The binder covers a surface of a glutaredoxin-like protein from leotiomyceta that is made mostly of loops, with a few helix and strand residues among them. Aromatic and aliphatic side chains lie there beside both acidic and basic ones.

Target sequence: MFPTAICLAAVRVTLFTRANCGLCDTAKHTVTQLHTRRPFDYAELDIQLPSNKPWKDVYDFDVPVLHVQSVQADASLSDPKKLFHRWTEQEMETLIDQMEKQ

Starting design, a 74-residue minibinder: HLSIAEQLAIRFAKLEEKMKKVFPEKDVKYFKERFEALIKEIDKLLKEGNYKEAEKLIRLFYRAESNQLKSVNQ

Here is the predicted structure of the unmutated complex.
Amino acid sequence: MFPTAICLAAVRVTLFTRANCGLCDTAKHTVTQLHTRRPFDYAELDIQLPSNKPWKDVYDFDVPVLHVQSVQADASLSDPKKLFHRWTEQEMETLIDQMEKQ
Amino acid sequence: HLSIAEQLAIRFAKLEEKMKKVFPEKDVKYFKERFEALIKEIDKLLKEGNYKEAEKLIRLFYRAESNQLKSVNQ
Repeated sequence: MFPTAICLAAVRVTLFTRANCGLCDTAKHTVTQLHTRRPFDYAELDIQLPSNKPWKDVYDFDVPVLHVQSVQADASLSDPKKLFHRWTEQEMETLIDQMEKQ
Repeated sequence: HLSIAEQLAIRFAKLEEKMKKVFPEKDVKYFKERFEALIKEIDKLLKEGNYKEAEKLIRLFYRAESNQLKSVNQ
């Protein structure tokens, strides 16, 4: 049996943020609290960085935004389930549960 | 008869009042500035006859408004 020393998370969670954003601070707290007790691959994306201009064009009016995606067999990401502006740990868990079953 | 820009401004004013009830003041200010800039650009494009680009920005307005309304009505 193949050793599983590399354990890829089944779910990718991406938080789209900006600086000087109270809603983003609250969202970061919610996500990181859940991350202490649920495994998922987690990344933050600051839409104000020049390299993230395409995401700024999409989400400038929506940040914070959360993407929850399954990691597919070819390592690609599914279409995201999305949360906008504010959400609870329970809402995140619901989406994560859904993506784990894909 | 209200212009499209005036109609969008009225829609945003209603949304802003809801935002003020549940969002931090600095975030309301940020969104207000962003939406007002969007409405001005829509108005400019309409006055220039650039209806294709104006339509794209009007769709962006409604999408952003919808996401905001879902959040403020929780």

Every structure and outcome described here is computed, and none is measured. In the starting model, the end of binder helix 1 and the loop after it meet target G22, L23, H85 and R86. Helix 2 runs from target R18 and N20 through L23 across to D60 and F61, and helix 3 lies against target F61, D62 and F84 through R86. Each trial makes one edit to the baseline, meaning the best design so far.

In trial 1, Y to I at position 30, in helix 2, is predicted to yield a far looser binder. Binder Y30 rests against target R18 and hydrogen bonds to both the side chain and backbone of target D60. Isoleucine keeps none of this and only grazes target N20, while binder P24 loses its hold on target G22 and L23. A short, branched side chain probably cannot span the space the ring fills. The edit is discarded.

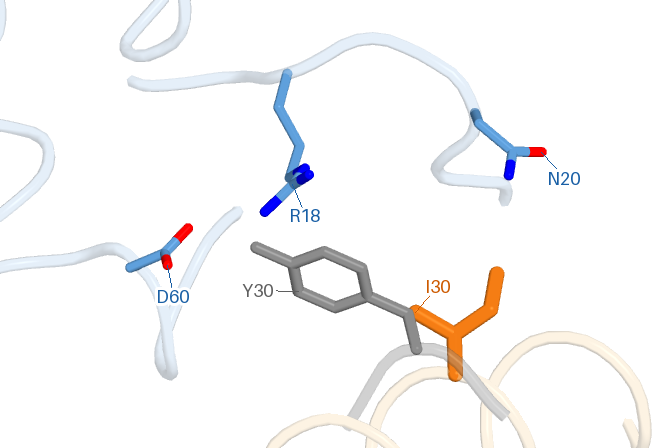
Y to I at position 30, with the old side chain in gray, the new one in orange, and target R18, N20 and D60 in blue. Here and below, any dashes link polar atoms that lie close in one sampled model; a bond that most other predictions lack is treated as absent in the text.

Relative to the baseline, R to K at position 34 in trial 2 seems to favor complex formation in the model. Both side chains reach from helix 2 to lie against target D60 and F61, forming a salt bridge with D60 despite the nearby positive charge of target K56. Binder Q68 loses a hydrogen bond to the target F61 backbone. These contacts do not explain the gain. K34 is carried forward.

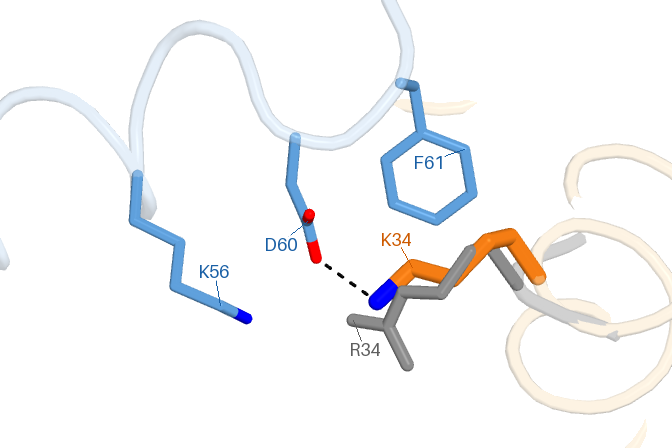
R to K at position 34, with target K56, D60 and F61.

In trial 3, the variant with S in place of K at position 34 has a computed affinity far below the baseline's. Serine still touches target F61 and avoids the like charge of target K56, but it gives up the salt bridge and packing with target D60. Pairing with that acid seems to be worth more than relief from K56. K34 stays.

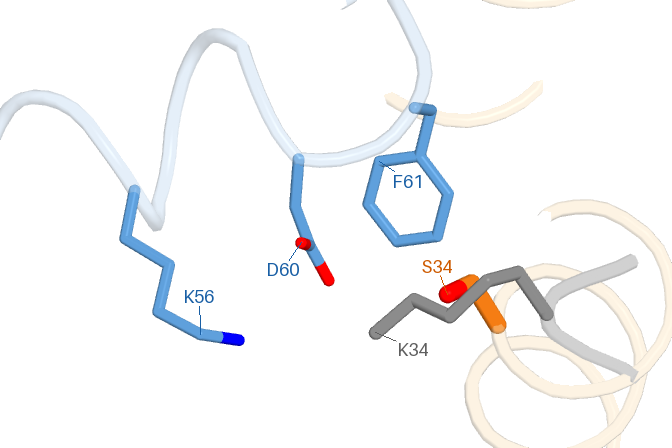
K to S at position 34, beside target K56, D60 and F61.

If Q to L at position 74 is introduced, as in trial 4, binding is expected to stay about the same. The binder's terminal glutamine only skims target R86 and E91. Leucine settles against R86, but binder S71 loses a hydrogen bond to that arginine, and the two changes may cancel. The baseline keeps Q74.

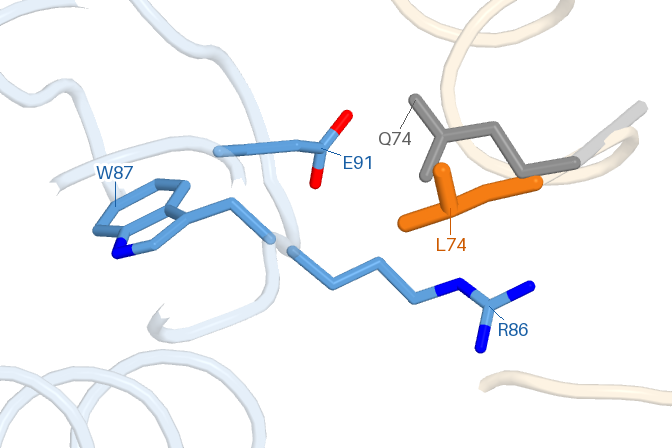
Q to L at position 74, near target R86, W87 and E91.

In trial 5, F to Y at position 31 yields a looser binder in the prediction. Binder F31, in helix 2, sits against target F61 and H85. Tyrosine keeps the F61 contact and adds a hydrogen bond to the target V63 backbone, but no longer lies against H85. Accommodating the hydroxyl may shift the ring from a better position. F31 is retained.

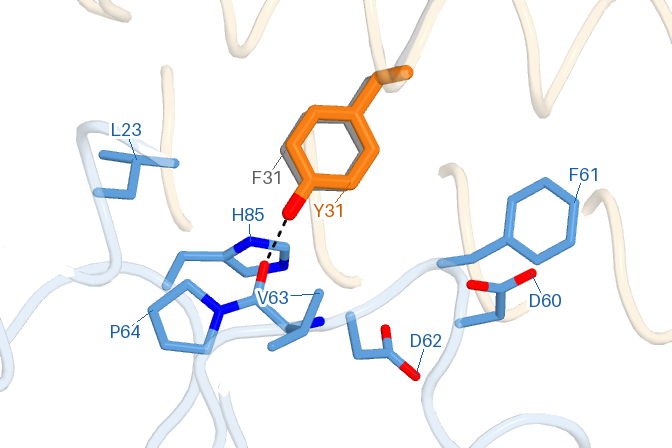
F to Y at position 31, among target residues including F61, V63 and H85.

Compared with the baseline, D to E at position 27 in trial 6 is predicted to strongly disfavor complex formation. Binder D27, early in helix 2, nestles against target C21, G22 and L23 and hydrogen bonds to the backbone of the last two. Glutamate gains a salt bridge with target R18 but loses the bond to L23, and binder P24 and K26 lose packing nearby. The extra methylene probably spoils a close fit to the backbone, and the edit is dropped.

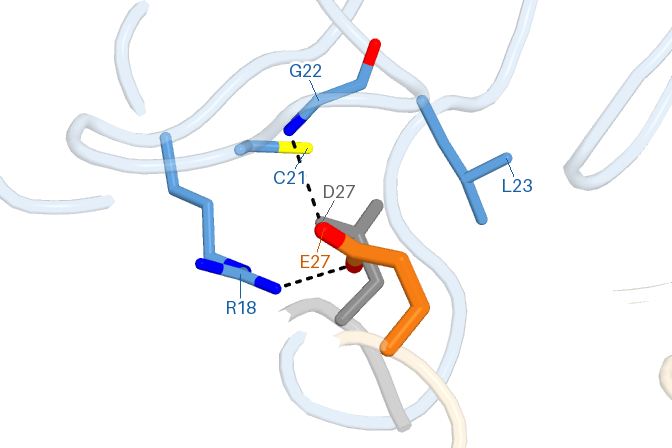
D to E at position 27, with target R18, C21, G22 and L23.

With Q to F at position 68 in trial 7, computed affinity is on par with the baseline. Either side chain reaches target H85 from helix 3. With phenylalanine present, binder F31 loses its own contact with H85 and binder Y30 loses its bond to the target D60 backbone, which may offset any benefit from the added ring. Q68 remains.

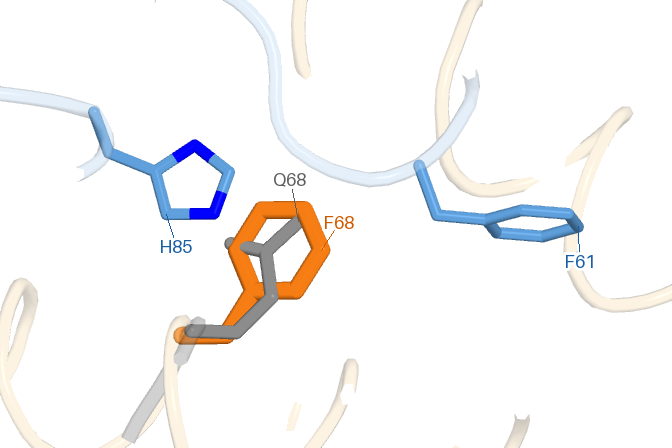
Q to F at position 68, beside target F61 and H85.

When trial 8 introduces N to Y at position 67, predicted binding stays about the same. Binder N67, in helix 3, hydrogen bonds to target D62 and touches target F84. Tyrosine keeps only the F84 contact, where its larger surface may make up for the lost bond. The edit is not adopted.

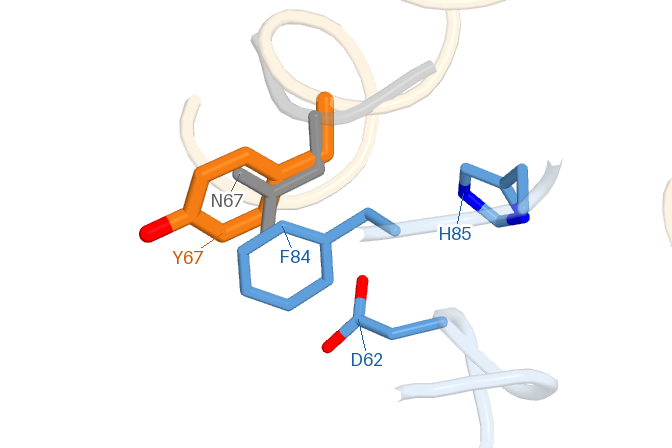
N to Y at position 67, with target D62, F84 and H85.

In trial 9, V to D at position 72 is predicted to give a far looser binder. Binder V72, late in helix 3, makes only glancing contact with target R86. An acid might seem a natural partner for that arginine, yet the variant cannot be placed reliably on the target, so no new contacts can be read. Aspartate's charge or its poor helix propensity may unsettle this end of the binder. The edit is rejected.

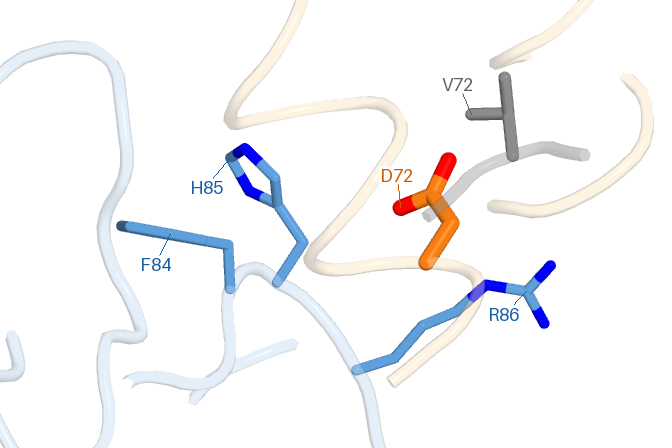
V to D at position 72, laid onto the earlier design's pose, with target F84, H85 and R86.

Against the baseline, V to M at position 72 in trial 10 seems to favor the modelled complex. Methionine, like valine, only brushes target R86, and binder S71 loses a hydrogen bond to that residue, so the contacts do not account for the improvement. One possibility is that a nonpolar side chain better suited to a helix steadies helix 3. M72 joins K34 in the baseline.

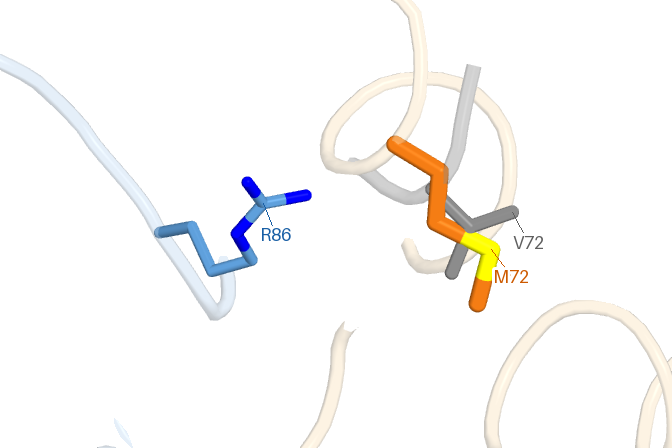
V to M at position 72, near target R86.

For V to A at position 22 in trial 11, computed affinity declines relative to the baseline. Binder V22, at the end of helix 1, leans on target R86. Alanine loses this packing, although its backbone hydrogen bonds to R86. The nonpolar bulk of valine appears to be the more useful of the two, and V22 is kept.

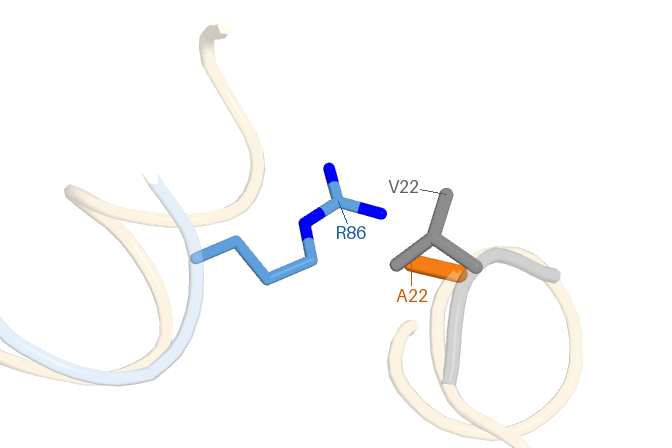
V to A at position 22, beside target R86.

If K to E at position 34 is introduced, as in trial 12, binding is expected to weaken greatly. No dependable model of the complex emerges. The edit replaces the lysine that pairs with target D60 by an acid, which would plausibly repel D60, and any attraction to target K56 seems not to compensate. K34 again stays.

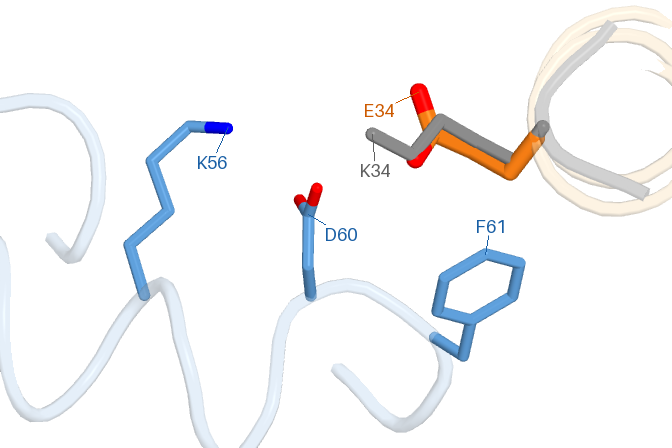
K to E at position 34, overlaid on the earlier design's pose, with target K56, D60 and F61.

In trial 13, F to V at position 35, in helix 2, yields a much looser binder in the model. Valine still touches target F61, as phenylalanine does, but binder F23 and F31 both lose contact with target H85, and binder Y30 loses its bond to the target D60 backbone. The large ring may therefore support the arrangement of the aromatic residues around it. The baseline keeps F35.

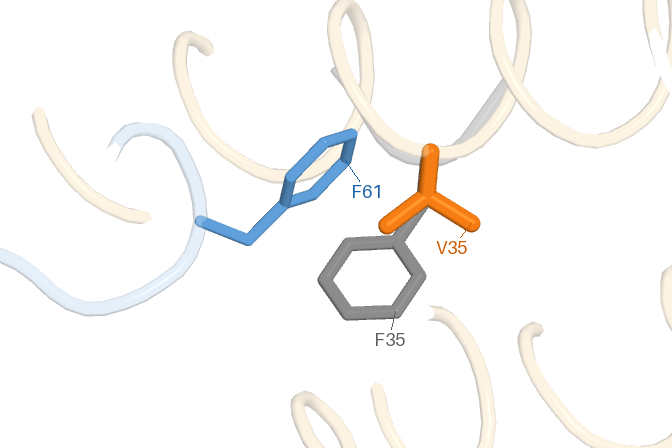
F to V at position 35, with target F61.

Relative to the baseline, L to A at position 38 in trial 14 seems to leave predicted complex formation unaffected. This position lies one turn further along helix 2, and both leucine and alanine touch target F61. No contact is lost elsewhere, which suggests that the outer atoms of leucine add little. With no gain from the edit, L38 remains.

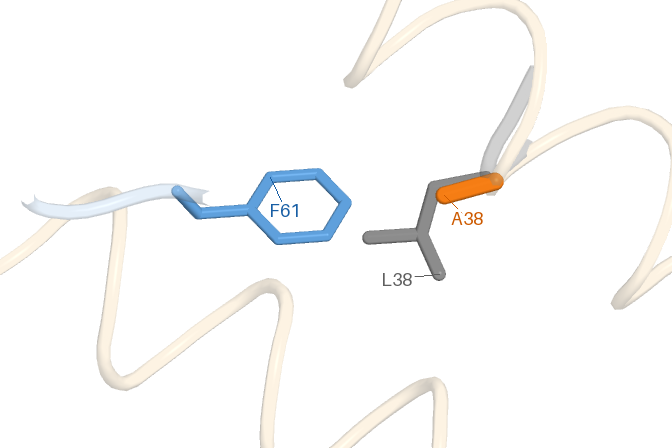
L to A at position 38, next to target F61.

With D to S at position 27 in trial 15, computed affinity falls far below the baseline, and the variant finds no trustworthy placement on the target. Serine is shorter than aspartate and uncharged, so it probably cannot reproduce the hydrogen bonds to the backbone of target G22 and L23. Together with the glutamate result, this suggests that the site needs a carboxylate at a particular reach. D27 is retained.

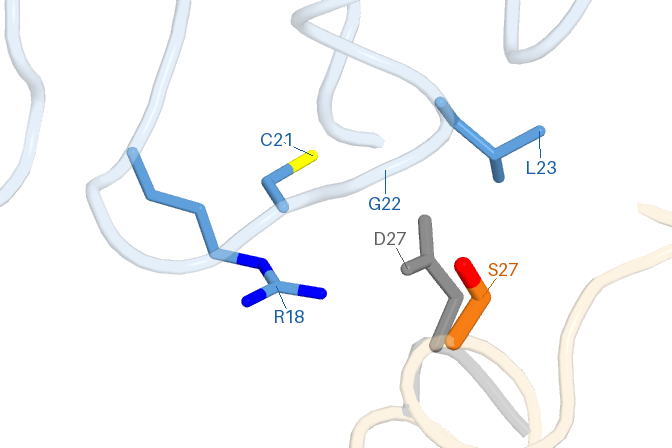
D to S at position 27, superimposed on the earlier design's pose, with target R18, C21, G22 and L23.

When trial 16 introduces N to R at position 67, binding is predicted to improve. Arginine keeps the contact with target F84 and replaces asparagine's hydrogen bond to target D62 with a salt bridge and packing. Binder R63 gives up its own salt bridge to D62 and its bond to the target V58 backbone. Position 67 may be the better place from which to engage that acid, since one side chain also reaches the ring of F84. R67 is carried forward.

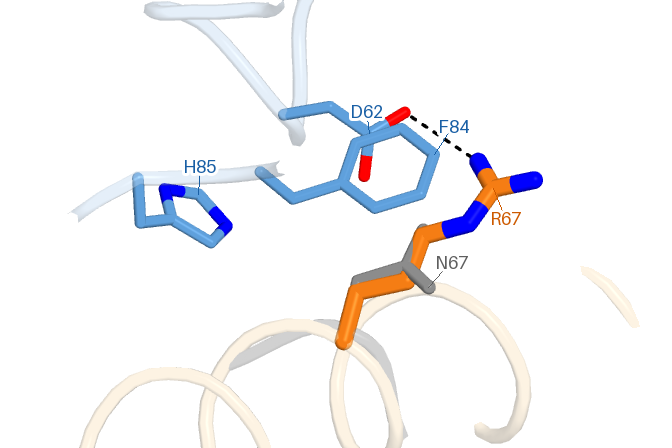
N to R at position 67, beside target D62, F84 and H85.

In trial 17, K to L at position 26 is predicted to yield a far looser binder. Binder K26, at the start of helix 2, lies along target N20 and C21, whereas leucine reaches only N20. Further away, binder R67 loses its packing against target D62, and the binder S71 backbone loses its bond to target R86. Lysine makes no salt bridge here, so its length and flexibility may be what help seat the binder. The edit is discarded.

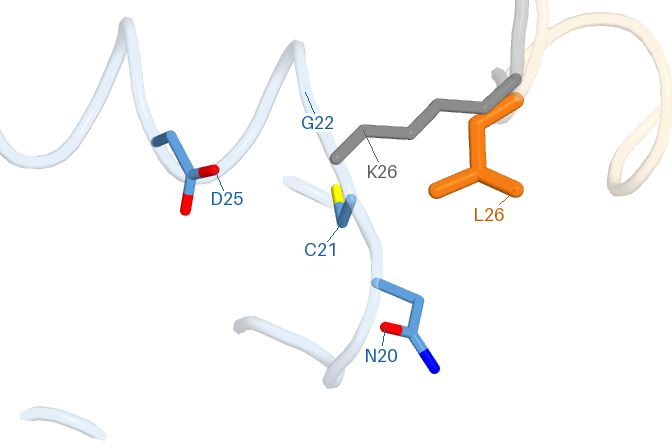
K to L at position 26, with target N20, C21, G22 and D25.

Compared with the baseline, Y to F at position 30 in trial 18 appears to leave modelled complex formation about the same. Phenylalanine loses the hydrogen bonds to target D60 but still rests against target R18. Since isoleucine loses both kinds of contact and fares far worse, the ring seems to matter more than the hydroxyl. Y30 stays.

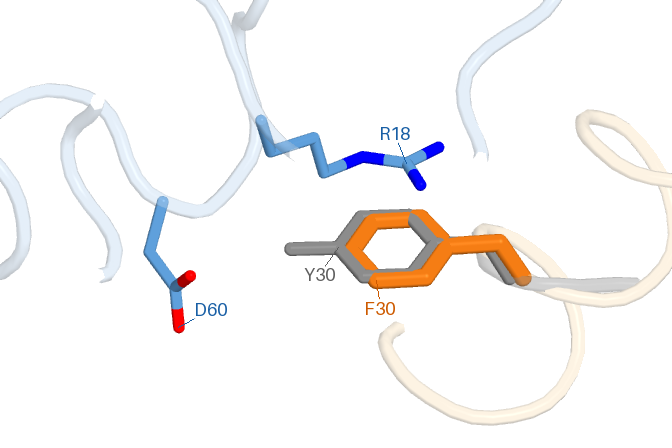
Y to F at position 30, with target R18 and D60.

The best design overall combines R to K at position 34, N to R at position 67 and V to M at position 72. It is predicted to bind far better than the starting design, and its interface is modelled with confidence.

Final sequence: HLSIAEQLAIRFAKLEEKMKKVFPEKDVKYFKEKFEALIKEIDKLLKEGNYKEAEKLIRLFYRAESRQLKSMNQ

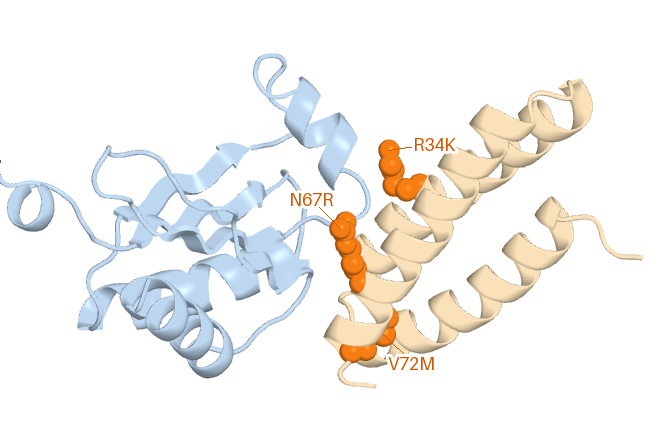
The whole final complex, with the target in pale blue, the binder in pale orange and the side chains that differ from the start as orange spheres.

The predictions favor a binder that surrounds target F61 and H85 with nonpolar rings and offers positive charges to the acids flanking F61. Helix 2 carries much of this interface. The preferred residues there are lysine at 26 along target N20 and C21, aspartate at 27 on the backbone of target G22 and L23, an aromatic ring at 30 against target R18, phenylalanines at 31 and 35 against target F61, and lysine at 34 paired with target D60. Elsewhere on the binder, the predictions favor valine at 22 against target R86, arginine at 67 for target D62 and F84, and methionine at 72, whose benefit may be indirect. Binder positions 38, 68 and 74 each tolerate the one substitution tried.

The changes to avoid, by these predictions, are shrinking binder positions 22, 34 or 35, removing the ring at 30, adding a hydroxyl at 31, lengthening or shortening the aspartate at 27, placing leucine at 26, and placing an acid at 34 or 72. On this surface, a new hydrogen bond or salt bridge often fails to repay the loss of an existing close fit.